Mutations in a minibinder against the FAD assembly factor SdhE

Target, SdhE from Pseudomonadota: MTALIAEEDISRIRWHCRRGMLELDMVLARFLEEHIDRLATPQWQEFERLVALEDQVLWQRITATAVTDSTVERLLRGCIVS

Starting binder, 71 residues: PSEEEEFQRRVRIIREQAEIVLKELSKYLSENAKKFLKEFLSSDPSRLQLLMAAIIIRKAVRAAAEEAANQ

Co-folded model of the target and the binder:
Amino acid sequence: MTALIAEEDISRIRWHCRRGMLELDMVLARFLEEHIDRLATPQWQEFERLVALEDQVLWQRITATAVTDSTVERLLRGCIVS
Amino acid sequence: PSEEEEFQRRVRIIREQAEIVLKELSKYLSENAKKFLKEFLSSDPSRLQLLMAAIIIRKAVRAAAEEAANQ
Repeated sequence: MTALIAEEDISRIRWHCRRGMLELDMVLARFLEEHIDRLATPQWQEFERLVALEDQVLWQRITATAVTDSTVERLLRGCIVS
Repeated sequence: PSEEEEFQRRVRIIREQAEIVLKELSKYLSENAKKFLKEFLSSDPSRLQLLMAAIIIRKAVRAAAEEAANQ
């Protein structure tokens, strides 16, 4: 009936994506868990544009200290653990 | 198996789960989450998109499990 999805599957996906940025994977996971259900359509569209960037480019955007007009970038920056 | 073969295997597994979640657990998904999973199913996903799909699925399954435990 309903498929069970173990947390092991997510850990395995992170393992196979280890050439990606682990830090970015953690930030995206936190963002999705905290905010995805509350995004309005324009914010979702902005999120889609950000995710389409290469990992290094996205990471530079969300770790920058420059001011941003993007609500989604600000929320992503809030998911970084220092 | 190569890293690319294992990645594609995971894509197939998560696609299968996404179909089940969209069919059976749609009430636990926001409209944006439904749209993401539909796009995920219709295109070749990036590694980040695979991770995102897995997290969205986990949230829906956990929400369903929490509701069942409260009944």

The site is a largely helical surface of SdhE, with hydrophobic residues such as Leu32, Ile36, Trp44 and Phe47 alongside the acidic Glu7, Glu33 and Asp37. Helix 3 of the starting binder covers much of it, while helix 1 lies along the target's N-terminal region and helix 2 meets target Trp44. Binding verdicts rest on modelled interfaces, so both structures and outcomes are computed rather than measured.

Each variant is made from the current lead, the best design so far, which is initially the starting binder. Residues belong to the binder unless marked as the target's.

Asn32→Arg/Met52→Tyr changes two helices. Asn32, in helix 2, hydrogen-bonds to the backbone of target Leu39 and touches target Trp44; Met52, in helix 3, rests against target Leu32, Phe47 and Val51. The verdict on predicted binding: much worsened. The variant cannot be placed reliably on the target. Either larger side chain might crowd the interface.

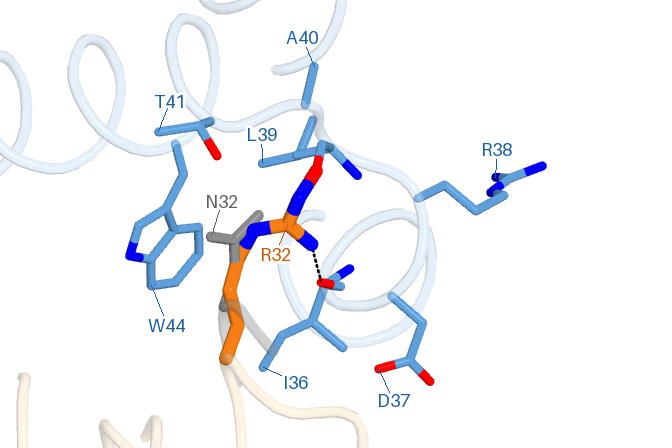
Asn32→Arg near target Leu39 and Trp44, with the old side chain gray, the new one orange and target residues blue. Here and below, any dashes link polar atoms that lie close in one sampled model; only those that persist from model to model count as bonds in the text.

Glu24→Met replaces a helix 1 residue that only grazes target Met1 and Thr2. Computed against the current lead, the outcome is negative for binding. No dependable complex emerges, and such faint contacts do not explain the loss.

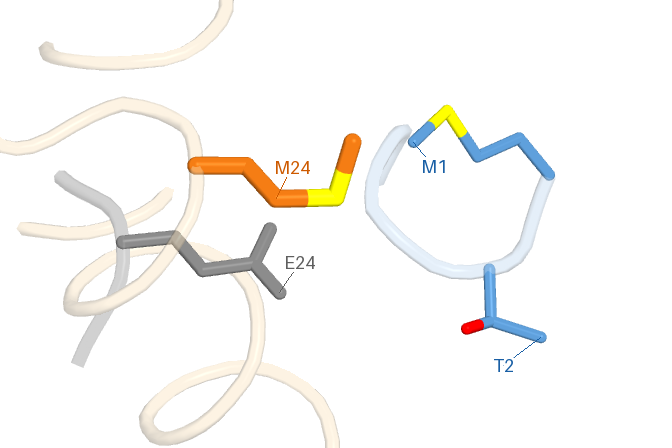
Glu24→Met beside target Met1 and Thr2.

Glu24→Met/Asn32→Ser repeats that mutation and shortens the residue touching target Leu39 and Trp44. Evaluated in the model, the pair hurts binding badly. The binder's position is uncertain. Since the loss exceeds that of Glu24→Met alone, serine probably adds harm, perhaps by falling short of the target backbone.

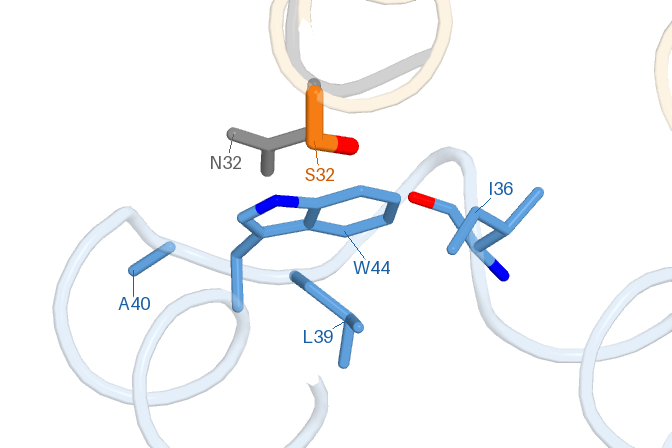
Asn32→Ser laid onto the earlier design's pose, with target Leu39 and Trp44.

Met52→Tyr, now alone, alters the contact with target Leu32, Phe47 and Val51. Following this mutation, the binder is predicted to bind far less tightly. It finds no convincing placement, which suggests that this hydrophobic patch accommodates flexible methionine better than a rigid ring with a polar tip. This mutation could account for the first variant's loss, leaving the effect of Arg32 unknown.

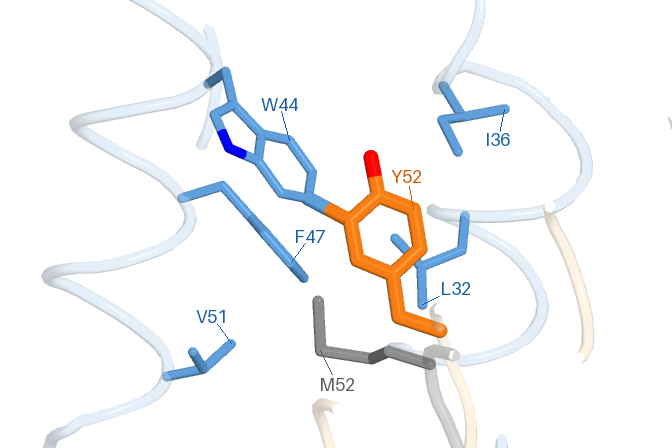
Met52→Tyr among target Leu32, Ile36, Trp44, Phe47 and Val51.

Arg58→Val replaces a helix 3 residue that lies against target Ile10 and forms a salt bridge with target Glu33. In this binder, it is a predicted setback for binding. The new contacts are unresolved, but valine has neither the charge nor the reach for that bridge, a likely cause.

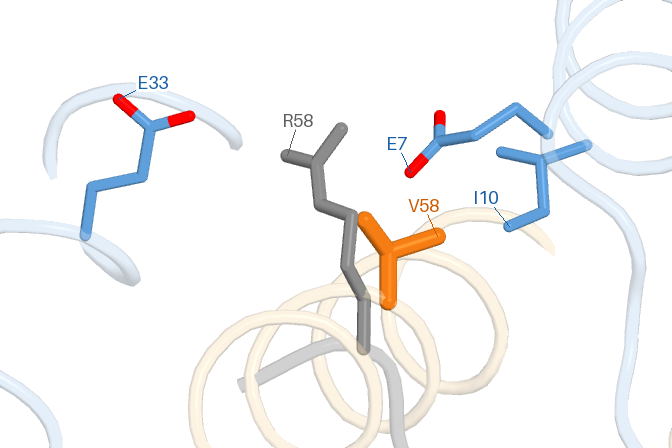
Arg58→Val with target Glu7, Ile10 and Glu33.

Gln17→Met/Arg62→Lys changes a helix 1 contact with target Ile5 and a helix 3 salt bridge with target Glu7. Grafting the pair onto the current lead loosens its modelled grip. No trustworthy pose results. Lysine keeps the charge, so arginine's shape or glutamine's polar amide may matter, though the two cannot be separated here.

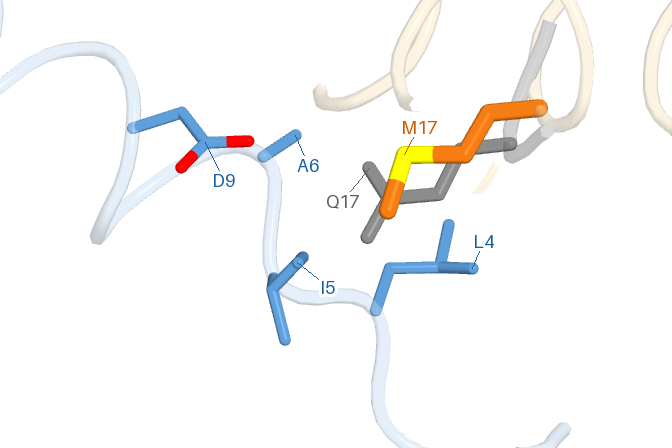
Gln17→Met with target Leu4, Ile5, Ala6 and Asp9.

Phe7→His alters a helix 1 position with no lasting target contact. The verdict on predicted binding: improved. His7 makes no lasting contact either, but the binder shifts. Ser30 gains a hydrogen bond to the backbone of target Asp37, and Asn32 moves its bond from the backbone of target Leu39 to that of target Arg38, leaving target Trp44. The benefit appears indirect, and the contacts do not reveal how histidine causes it. This variant becomes the current lead.

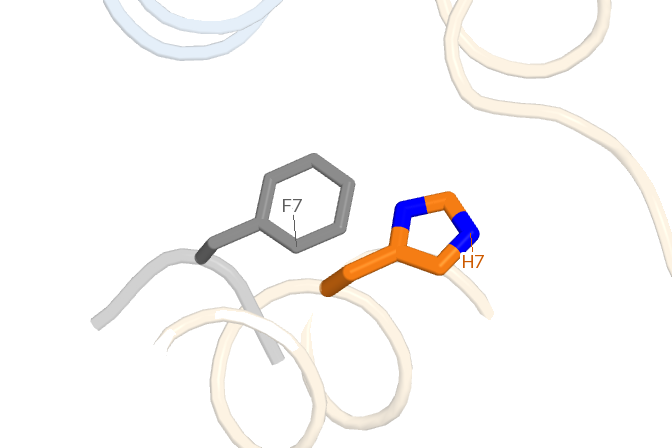
Phe7→His, with no target residue near enough to draw.

Leu50→Ala/Arg62→Ala trims two helix 3 side chains, one touching target Ile13 and the other paired with target Glu7. Computed against the current lead, the result is negative for binding. Neither alanine holds a contact, and the binder moves, losing its hydrogen bonds to the backbone of target Asp37 and Arg38. Lost packing, lost charge pairing or both may be responsible.

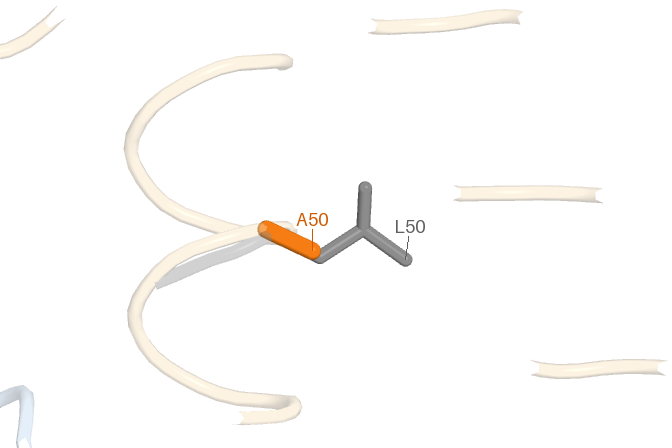
Leu50→Ala, with the old binder laid onto the new pose and no target residue near enough to draw.

Arg58→Ala removes a side chain that now bridges target Glu7 and Glu33 and touches target Ile10, though it also sits near the like-charged target Arg14. On evaluation, the mutation greatly hurts predicted binding. The complex is poorly defined. As with valine, the likely cost is the loss of a long, positive side chain that reaches the target's acids.

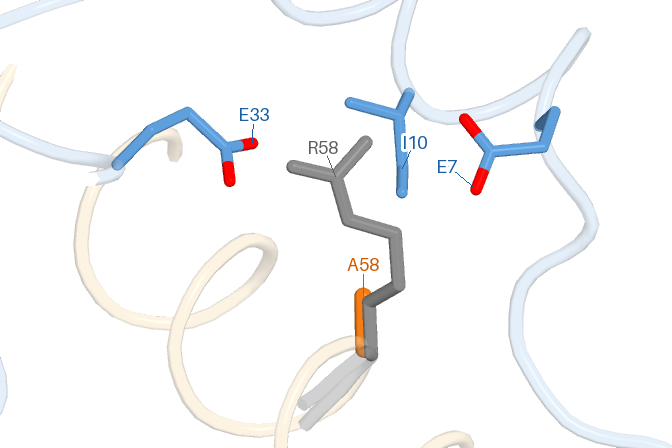
Arg58→Ala with target Glu7, Ile10 and Glu33.

Phe36→Trp/Arg58→Pro replaces the same arginine and enlarges the helix 2 ring lying against target Trp44. After these mutations, the binder is expected to bind much less tightly. No reliable arrangement is found. Proline forfeits the salt bridges and probably disrupts helix 3, so little can be concluded about Trp36.

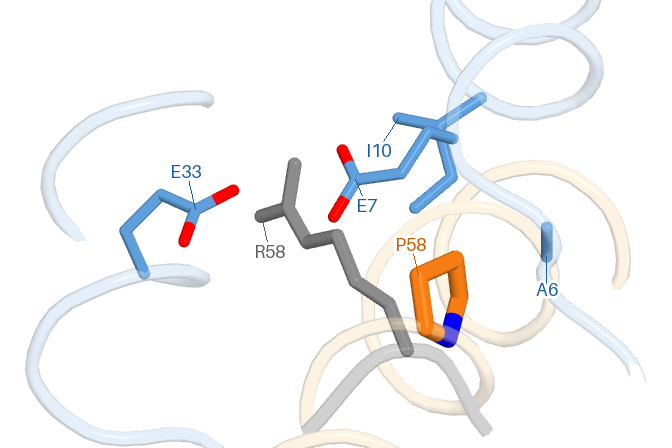
Arg58→Pro laid onto the earlier design's pose, with target Glu7, Ile10 and Glu33.

Glu39→Ser/Lys59→Arg involves helices 2 and 3. Glu39 only brushes target Thr41 and Trp44, whereas Lys59 hydrogen-bonds to the backbone of target Glu33, touches target Ile36 and forms a salt bridge with target Asp37. Introduced together, the mutations are a setback for computed binding. Arg59 keeps those interactions and Ser39 has no stable contact, but the binder shifts and Ser30 and Asn32 lose their bonds to the target backbone. That rearrangement may be the cost, and either mutation could drive it.

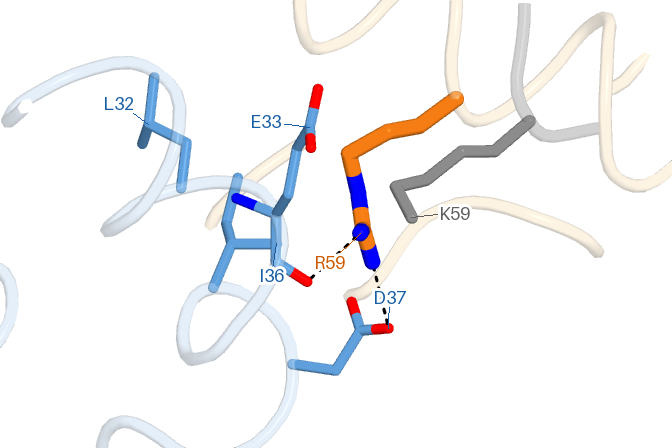
Lys59→Arg with target Leu32, Glu33, Ile36 and Asp37.

Lys35→Glu/Lys59→Leu replaces a helix 2 lysine that skims target Thr41 and the lysine paired with target Asp37. Grafted onto the current lead, the pair sharply loosens its predicted grip. The binding geometry is unresolved. Leucine can form neither of Lys59's polar interactions, a plausible cause that this pair does not isolate.

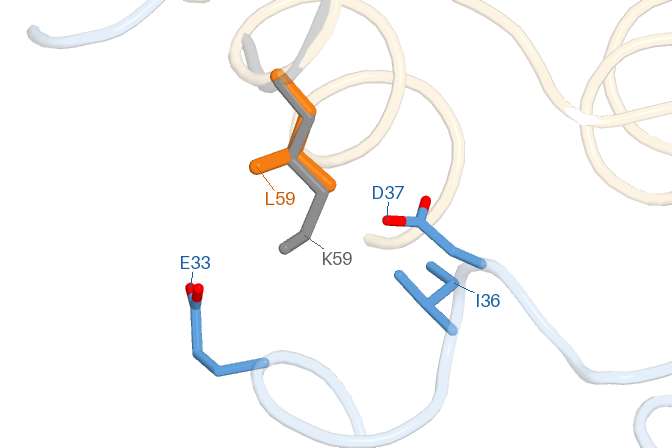
Lys59→Leu laid onto the earlier design's pose, with target Glu33, Ile36 and Asp37.

Lys59→Glu/Arg62→Pro changes the salt-bridge partners of target Asp37 and Glu7. The verdict on modelled binding: much worsened. The binder has no well-defined position. Glutamate probably repels the acidic surface, while proline removes a positive charge and may distort helix 3.

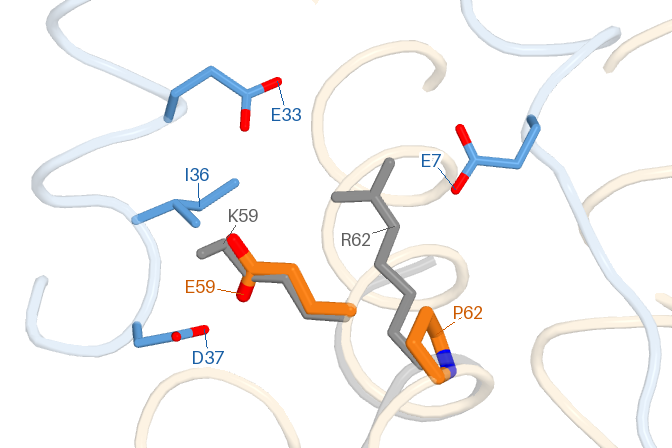
Lys59→Glu/Arg62→Pro laid onto the earlier design's pose, with target Glu7, Glu33, Ile36 and Asp37.

Gln17→Asn/Glu39→Ile alters two marginal contacts, the first with target Leu4, Ile5 and Ala6, the second with target Thr41 and Trp44. Computed against the current lead, the outcome is positive for binding. Asn17 hydrogen-bonds to the backbone of target Ala3 and Ile5 and nestles against target Leu4 and Ile5, while Ile39 rests on target Trp44. The shorter amide seems well placed for that backbone, and a hydrophobic side chain likely suits the indole ring better than a carboxylate does. Either or both may help, and both are carried forward with His7.

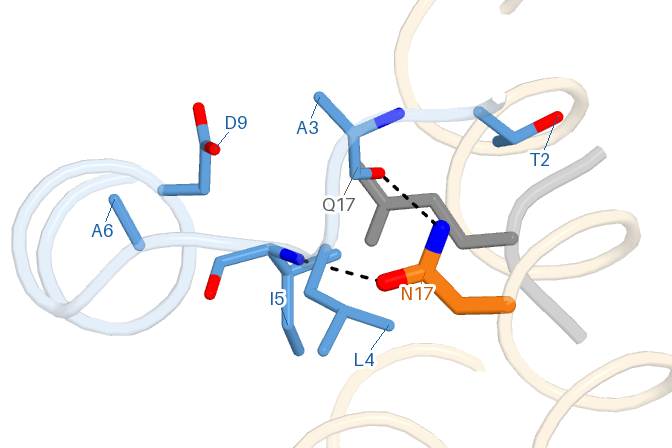
Gln17→Asn with target Ala3, Leu4, Ile5 and their neighbours.

Arg47→Lys/Met52→Glu falls in helix 3, where Arg47 lightly touches target Ile13, His16 and Cys17, and Met52 now sits against target Leu32, Ile36, Phe47 and Glu48. Evaluated computationally, the pair hurts binding severely. No credible complex is obtained. Glu52 is the likelier cause, since it would put a negative charge in a hydrophobic patch beside target Glu48, but Lys47 is not tested separately.

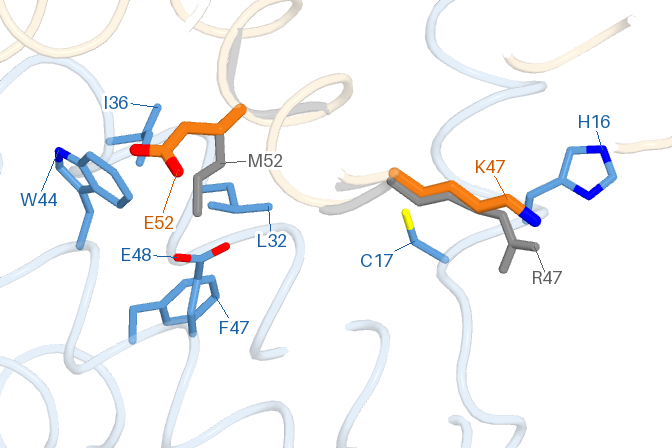
Arg47→Lys/Met52→Glu laid onto the earlier design's pose, with target His16, Cys17, Leu32, Ile36, Phe47 and Glu48.

Ser43→Thr adds a methyl group to a loop residue with no persistent target contact. Following this mutation, the binder is predicted to bind far less tightly. Thr43 also lacks a contact, but the pose changes and Asn17 loses its hold on target Ala3 and Leu4. Direct contacts offer no explanation; the branched side chain may reshape the loop between helices 2 and 3.

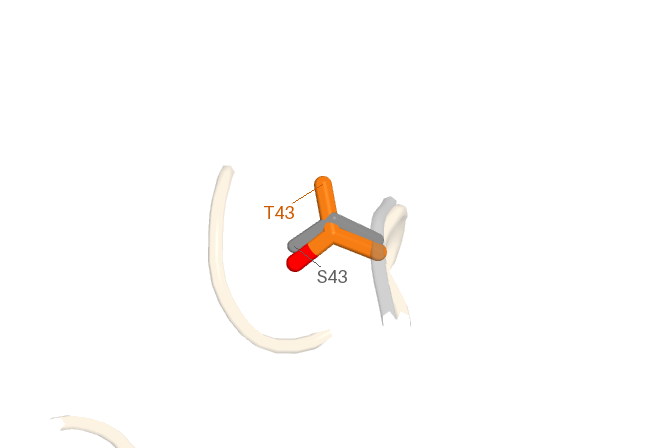
Ser43→Thr, with the old binder laid onto the new pose and no target residue near enough to draw.

Arg62→His changes only the partner of target Glu7. In this binder, it is a large setback for predicted binding. His62 keeps no contact, and the binder shifts, losing hydrogen bonds to the backbone of target Ala3 and Asp37. Histidine is shorter and mostly neutral, so it probably cannot maintain the salt bridge that helps position the binder.

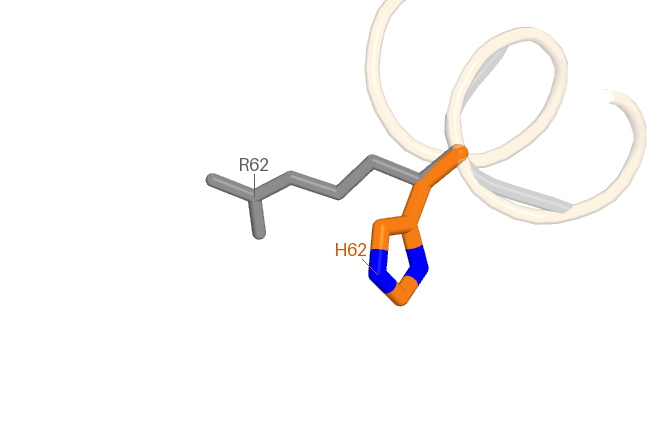
Arg62→His, with the old binder laid onto the new pose and no target residue near enough to draw.

Lys35→Glu/Glu66→Arg reverses charges in helices 2 and 3, at positions with no stable target contact in the current lead. Grafting the pair on improves the binder's computed grip. Glu35 hydrogen-bonds to target Thr41, Arg66 has no lasting contact, and Asn17 loses its packing against target Ile5. The new bond may help, as may a more positive helix 3 near the target's acids, but neither is isolated. Both mutations are kept. The presence of Glu35 here also points toward Leu59 as the problem in the earlier pair.

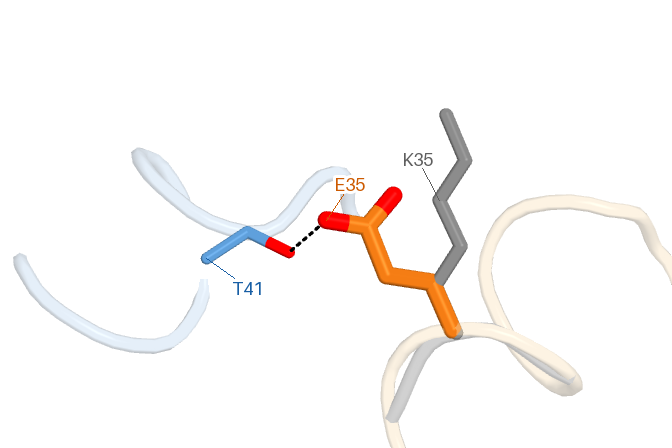
Lys35→Glu beside target Thr41.

The best design overall carries Phe7→His/Gln17→Asn/Lys35→Glu/Glu39→Ile/Glu66→Arg. It is predicted to bind far better than the starting binder, and its interface is modelled with confidence.

Final binder: PSEEEEHQRRVRIIRENAEIVLKELSKYLSENAKEFLKIFLSSDPSRLQLLMAAIIIRKAVRAAAREAANQ

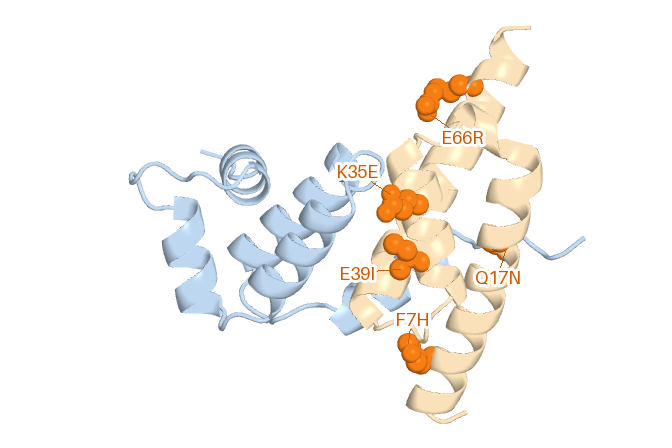
The final complex, with the target pale blue, the binder pale orange and side chains that differ from the start shown as orange spheres.

Against SdhE, the predictions favor a helix 3 that combines a hydrophobic face with long, positive side chains. Leu48, Leu51, Met52, Ile55 and Ile56 cover the patch around target Leu32, Ile36 and Phe47, with flexible methionine preferred at position 52. Arg58 pairs with target Glu7 and Glu33, Lys59 with target Asp37, and Arg62 with target Glu7. Every variant that alters one of these basic residues fares worse, including the paired mutations that preserve its charge.

Around that core, the predictions favor small polar side chains that reach the target backbone: Asn17 at target Ala3 and Ile5, Ser30 at target Asp37, and Asn32 at target Arg38. The favored helix 2 places hydrophobic Phe36 and Ile39 on target Trp44 and offers Glu35 as a hydrogen-bond acceptor to target Thr41. The models argue against tyrosine and probably an acid at position 52, shortened or uncharged replacements for the three basic residues, and proline within helix 3. Positions with little or no target contact also need care, with histidine preferred to phenylalanine at 7, glutamate to methionine at 24, and serine to threonine at 43.